# Designing a minibinder for a phenylacetic acid degradation-like protein

Along one helix of this target, a methionine offers its long, flexible, oily side chain to a partner. In the starting design, a 90-residue minibinder, two strands and a helix close around it. The target is a phenylacetic acid degradation-like protein from Gammaproteobacteria, possibly a single domain of it.

Target sequence: MTLFHHSNHLYTVHAIAMCNMAELAGGMMADVSIPVNSHWIPVGMTVEYLKKAKIDLTARAQGENIDWNTEGDKLLPVEVKDTEGNVVFKAEITMNVRIT

Starting binder: ESHLKLNKEVVKIKEIEITFKGDGQVPVKLNPSSPVDDSRRKRIRELKEIVKRKLREDFEAFQGMSEEEAEEFLRRFLRERFGFDIEFDD

Co-folded model of the target and the binder:
Amino acid sequence: MTLFHHSNHLYTVHAIAMCNMAELAGGMMADVSIPVNSHWIPVGMTVEYLKKAKIDLTARAQGENIDWNTEGDKLLPVEVKDTEGNVVFKAEITMNVRIT
Amino acid sequence: ESHLKLNKEVVKIKEIEITFKGDGQVPVKLNPSSPVDDSRRKRIRELKEIVKRKLREDFEAFQGMSEEEAEEFLRRFLRERFGFDIEFDD
Repeated sequence: MTLFHHSNHLYTVHAIAMCNMAELAGGMMADVSIPVNSHWIPVGMTVEYLKKAKIDLTARAQGENIDWNTEGDKLLPVEVKDTEGNVVFKAEITMNVRIT
Repeated sequence: ESHLKLNKEVVKIKEIEITFKGDGQVPVKLNPSSPVDDSRRKRIRELKEIVKRKLREDFEAFQGMSEEEAEEFLRRFLRERFGFDIEFDD
């Protein structure tokens, strides 16, 4: 796996930032979406680095098709795009919801 | 239909966008598809500030790193978070 051809420090920083953006978007989505008498925990995240990332970068988490009102694992897709519309990174976040 | 009545306490969020900009700004946009009560609006504002702070802290920390430090940090980060190792080409 070669994420950073030619030792580009800027792309290394962006690779970490994109993981953090995805994780934060997922956490925010879960925290706002779950019922008031419930909680969530992170289970895992898979990631793909698709293209060299150049700032500005926009992470988009789409929760429209997720049923937050039931217990269980929720799979949240996140894509990161550059200013040209290229998808440079993908994540799938798994979060577990429990009703208390 | 008792579970369906609980959905009155749940806000539907269609999407969330986080933008990491070159000037260090981190705009956060949340697109609800259902009404959002005042309690949830306050929580959303708090979460937006948390997200912005964490990403700006990352940006500042990385600017102080040498290329070698950033590569080692990424290697450790990926190993700890995802369990895989990477190799850097020269």

Every structure and outcome here comes from prediction, and no binding was measured.

That methionine is the target's Met28. Nearby, the binder's first strand pairs with a target strand, while its two helices cover the target's helical surface. Mutations are always in the binder, and each design is built on and compared with the best so far, the incumbent.

## The strand edge and its loops

Glu15→Thr/Arg40→Lys leaves predicted binding about where it was. Thr15 gives up a salt bridge to the target's Arg60 but still lies against it and also meets Gln62. Lys40 keeps a hydrogen bond to the backbone of target Val32 and drops the one to Ile34. Neither lost link appears essential.

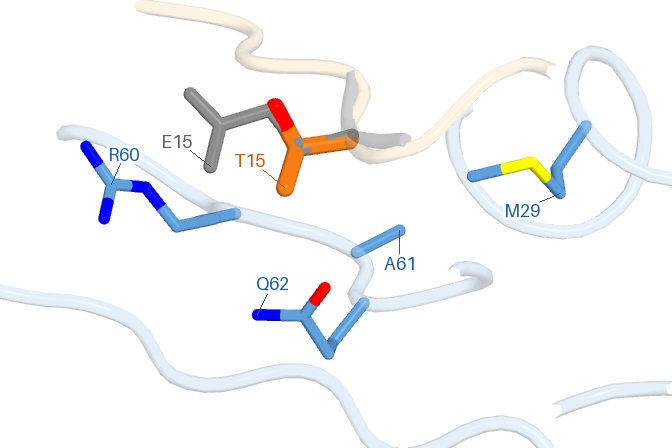
Glu15→Thr near target Arg60 and Gln62, with the old side chain gray, the new one orange and target residues blue. Only one of the repeated predictions is pictured each time, with dashes for its possible hydrogen bonds; the text counts only contacts that most of the models share.

With Ile13→Leu/Phe73→Val, the modelled interaction gets weaker. Leu13 covers target Met29 and Val32 as isoleucine did, whereas the small Val73 hardly reaches the target's Ile16, on which the phenyl ring rested. Lost hydrophobic cover is a plausible cause, though neither mutation is tested alone.

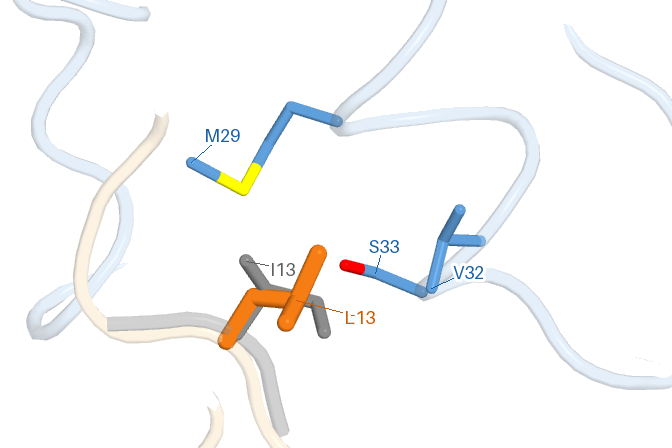
Ile13→Leu beside target Met29, Val32 and Ser33.

Leu6→Phe makes no real difference to the prediction. The loop leucine only grazes target Asn69, and the larger ring finds no lasting partner.

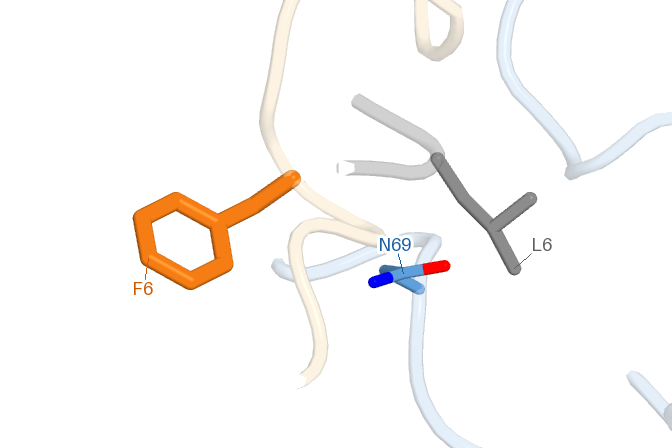
Leu6→Phe near target Asn69, with the old binder laid onto the new pose.

## Along the binder's helices

Predicted binding holds steady with Arg81→Lys. From the second helix, lysine forms the same salt bridge to target Glu23 and also packs against it, so either positive side chain seems to serve.

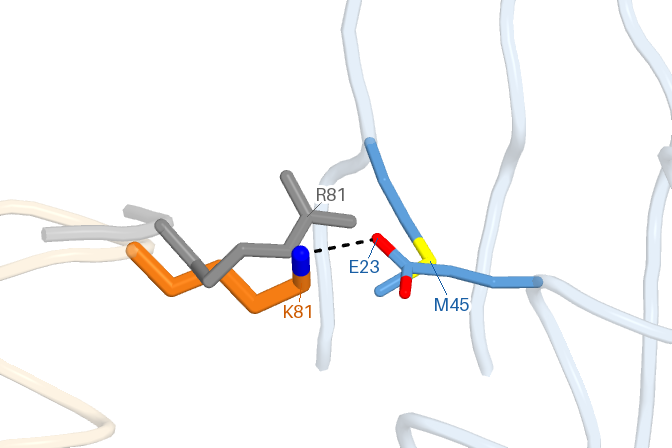
Arg81→Lys with target Glu23 and Met45.

Val51→Thr also comes out level. Threonine has valine's branched shape, with a hydroxyl in place of one methyl. It keeps the first helix in touch with target Leu24 and reaches Met28 too.

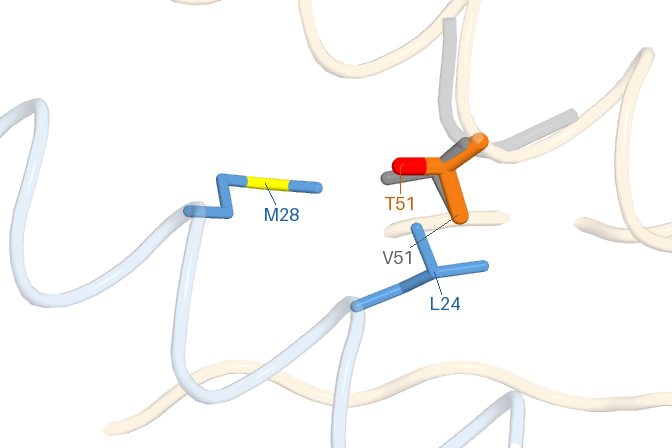
Val51→Thr beside target Leu24 and Met28.

His3→Asn/Asp89→Met, near the two ends of the chain, yields neither a predicted gain nor a loss. Position 3 has no stable target contact before or after. Met89 picks up target His5, a peripheral contact with no evident benefit.

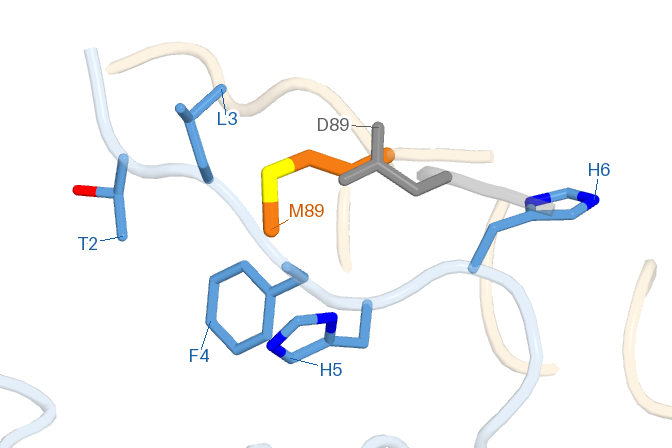
Asp89→Met near the target stretch from Thr2 to His6.

The modelled interaction is essentially unchanged by Asp58→Ser/Glu67→Asp. Ser58, on the first helix, preserves the hydrogen bond to target Asn20, suggesting that a negative charge is optional there. Asp67, on the second, stays against target His9 and adds a hydrogen bond to it.

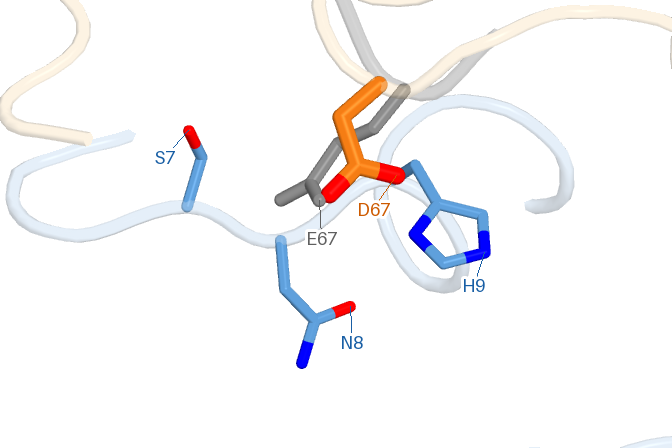
Glu67→Asp with target Ser7, Asn8 and His9.

## The hydrophobic face

Ile16→Tyr/Met65→Arg brings a large predicted loss. Tyr16, on the first strand, retains contact with target Met28 and Met29 and the backbone bond to Ala61. Arg65 gains a backbone hydrogen bond to target His9, which the loop methionine only brushed. However, binder Lys14 loses its backbone pairing with target Glu64. A bulky ring may be prying at the strands, but the arginine could share the blame.

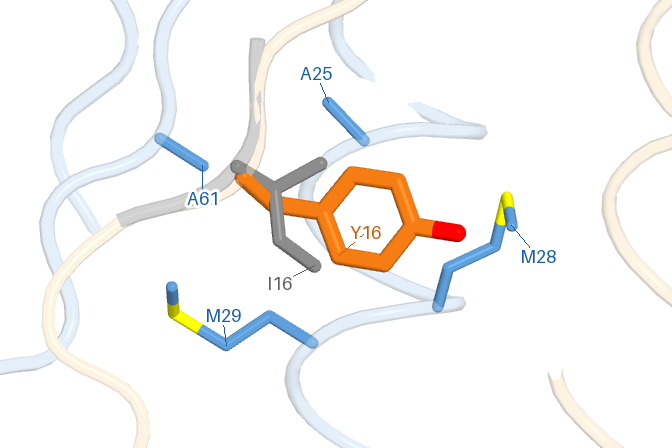
Ile16→Tyr among target Ala25, Met28, Met29 and Ala61.

Phe82→Met brings a predicted gain. The phenyl ring on the second helix sat against target Cys19, Met45 and Val47, while methionine only skims Met45 and Thr46. Elsewhere, binder Phe59 gains contacts with target His14, Ala17 and Ile55. Perhaps the flexible side chain lets the helices settle differently. This design becomes the incumbent, and Met82 carries forward.

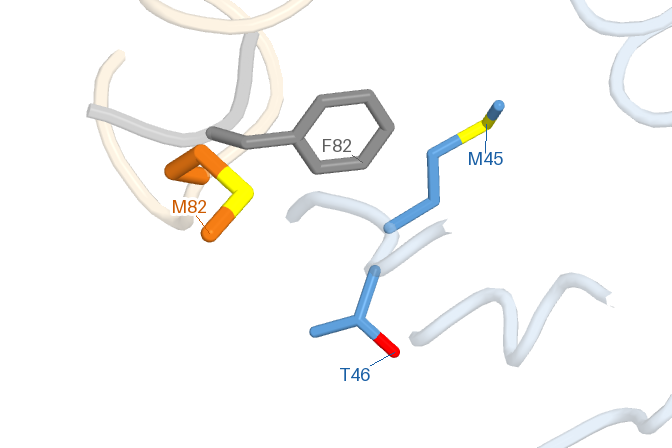
Phe82→Met near target Met45 and Thr46, with the old binder laid onto the new pose.

Ile18→Val is predicted to weaken binding. One carbon shorter, valine keeps its contact with target Ala25 and its backbone bond to Ala59 but no longer reaches Leu24. The salt bridge from binder Glu17 to target Arg60 also goes. With the neighbouring side chains unchanged, valine may fit this spot less well.

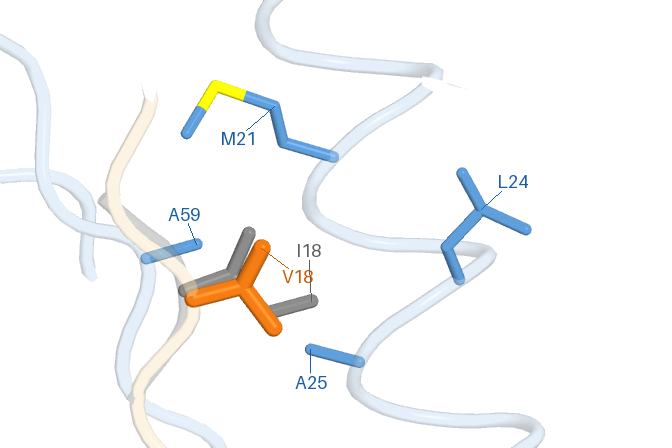
Ile18→Val with target Met21, Leu24, Ala25 and Ala59.

## The first helix and the strand beside it

With Lys48→Ala, the modelled interaction gets much weaker. Both side chains make only marginal contact with target Met28, so the local contacts do not explain it. Farther away, binder Ile13 loses target Val32, and binder Arg81 loses a backbone bond to target Met45, hinting at a wider shift.

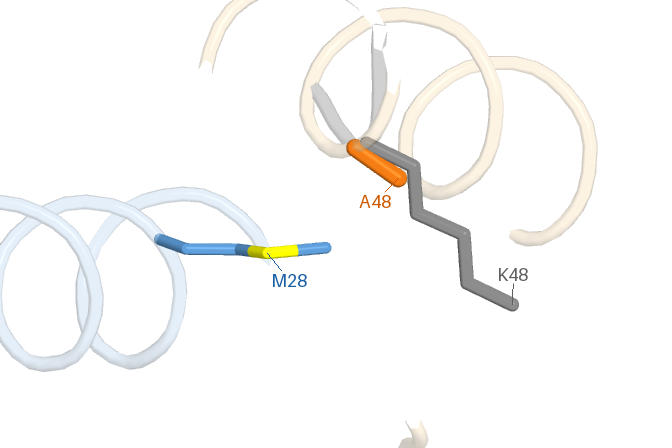
Lys48→Ala next to target Met28.

A large predicted loss follows Leu55→Gln. Leucine nestles against target Asn20, Met21 and Leu24, and glutamine only grazes them. A polar amide is probably a poor match for this largely oily patch, where it would shed water and get little in return.

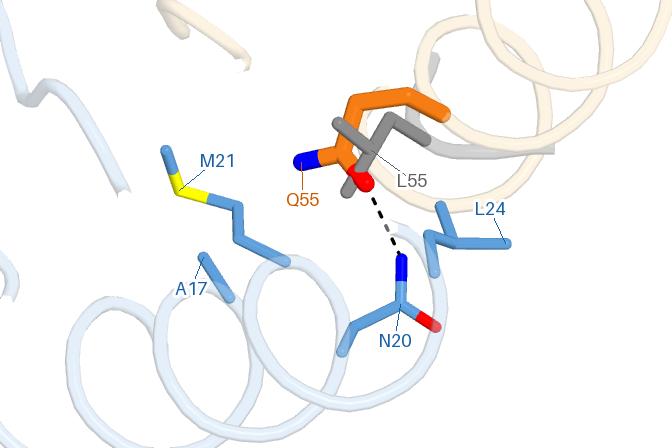
Leu55→Gln facing target Ala17, Asn20, Met21 and Leu24.

Asp58→Glu registers a predicted loss. The hydrogen bond to target Asn20 survives, but the close packing against it does not, and binder Phe59 and Phe62 lose target Ala17 and Asn20, respectively. Since serine was tolerated in an earlier pair, the extra length is the likelier problem.

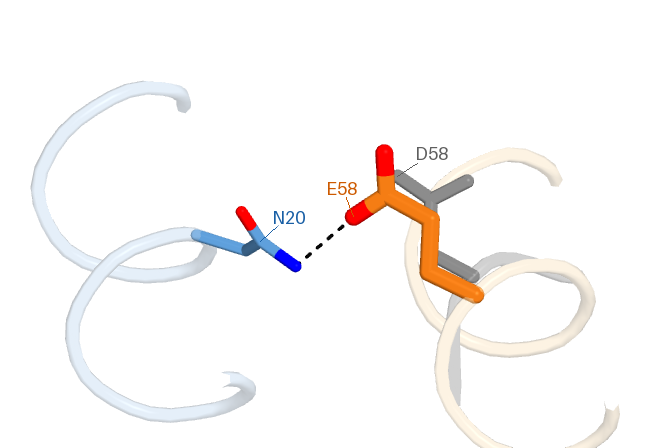
Asp58→Glu beside target Asn20.

Ile16→Phe/Lys54→Arg is predicted to weaken binding sharply. Binder Ile16 lay against target Met28 and Met29, and Lys54 lightly touched target Asn20 and Leu24. The new complex is too uncertain for its contacts to be read. Both designs with a ring at position 16 fare badly, which suggests limited room, although each carries a second mutation.

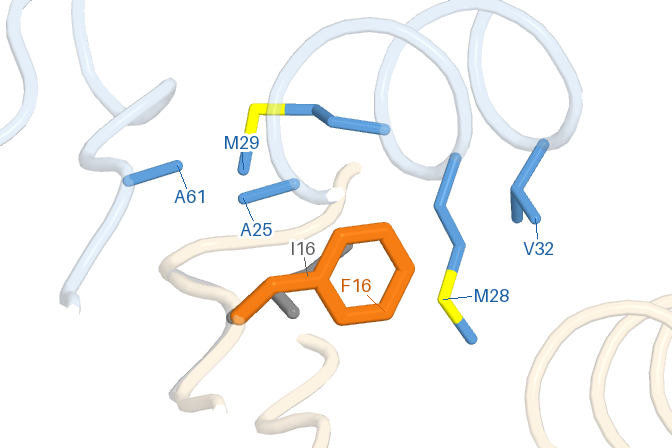
Ile16→Phe with target Ala25, Met28, Met29, Val32 and Ala61.

The modelled interaction gets stronger with Ile18→Val/Phe20→Leu. Val18 again lets go of target Leu24. Leu20 keeps the ring's contacts with target Met21 and Ile55 and the backbone bond to Leu57, while binder Val51 gains target Met28. Valine alone was a loss, so Leu20 turns the result around, though it is never tested without Val18. Two smaller side chains may seat the strand better together. Both carry forward in the new incumbent.

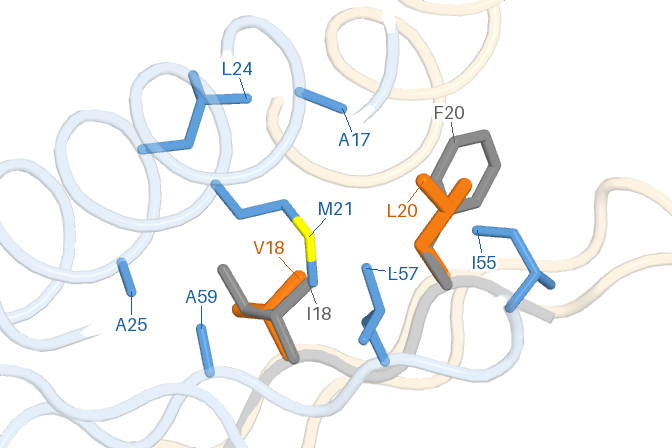
Ile18→Val/Phe20→Leu with target Met21, Leu24, Ala25, Ile55, Leu57 and Ala59.

## The rim of the interface

Lys21→Arg has no appreciable predicted effect. Arginine stays against target Asp56 but lacks lysine's salt bridge. This loop's charge pair may matter little, as is common where water competes for both partners.

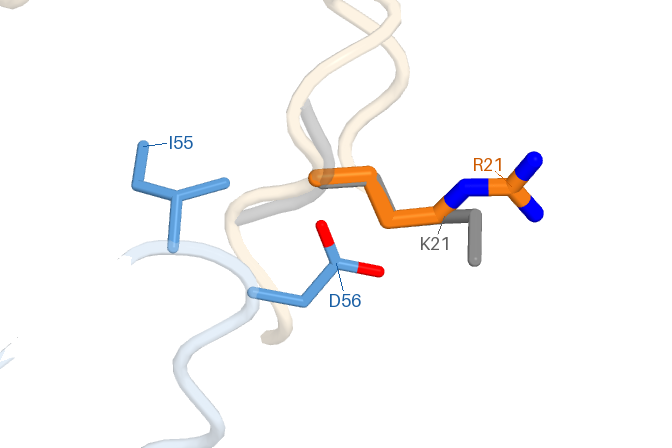
Lys21→Arg near target Ile55 and Asp56.

For Leu47→Ala, the prediction is again about even. Alanine still touches target Met28 from the first helix but loses Asp31. Binder Arg43 adds a hydrogen bond to the backbone of that aspartate, which may compensate.

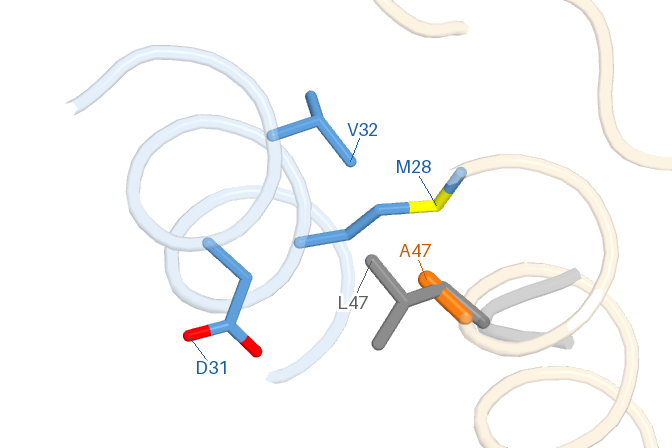
Leu47→Ala with target Met28, Asp31 and Val32.

Glu67→Gln leaves the modelled interaction much the same. Glutamate bonds to target His5 and packs against it and His9. The neutral amide stays on His9 and bonds instead to its backbone and to Thr12, apparently an even trade.

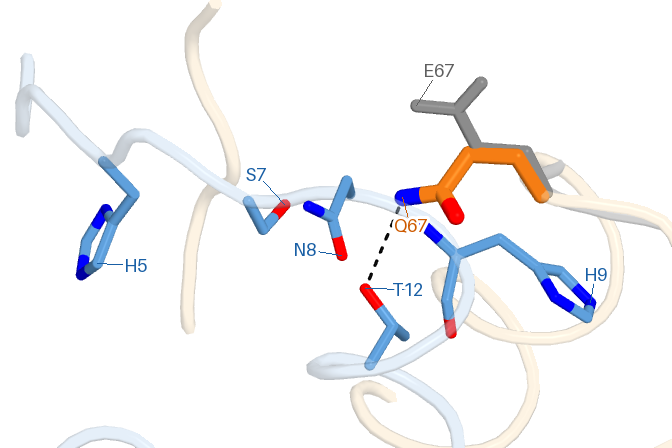
Glu67→Gln among target His5, His9 and Thr12.

## The assembled interface

The best design overall is Ile18→Val/Phe20→Leu/Phe82→Met. It has a confidently modelled interface and is predicted to bind more strongly than the start.

Final binder: ESHLKLNKEVVKIKEIEVTLKGDGQVPVKLNPSSPVDDSRRKRIRELKEIVKRKLREDFEAFQGMSEEEAEEFLRRFLRERMGFDIEFDD

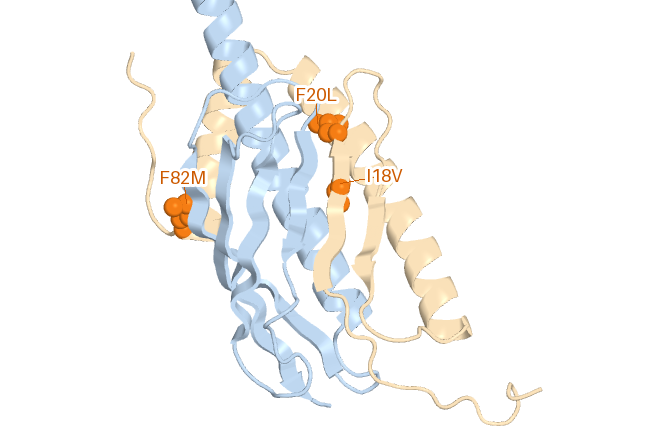
The final complex, with the target pale blue, the binder pale orange and side chains that differ from the start as orange spheres.

## What this target asks of a binder

The predictions favor a strand whose backbone pairs with target Leu57, Ala59, Ala61, Gly63 and Glu64, with moderately sized aliphatic side chains facing the target's helix. On the binder, that means Ile16 against target Met28 and Met29, and Val18 together with Leu20.

On the binder's helices, they favor hydrophobic Leu55 against target Met21 and Leu24, flexible Met82, and lysine at 48, for reasons that remain unclear. A short polar residue at 58 suits target Asn20, and either arginine or lysine at 81 suits target Glu23. Phe59 and Phe73 supply aromatic cover, though neither is tested alone. Binder positions 6, 21, 47, 51 and 67 tolerate the changes tried.

The predictions argue against glutamine at 55, alanine at 48, glutamate at 58 and valine at 18 while Phe20 remains. With less certainty, they also discourage a ring at 16 and a small side chain at 73.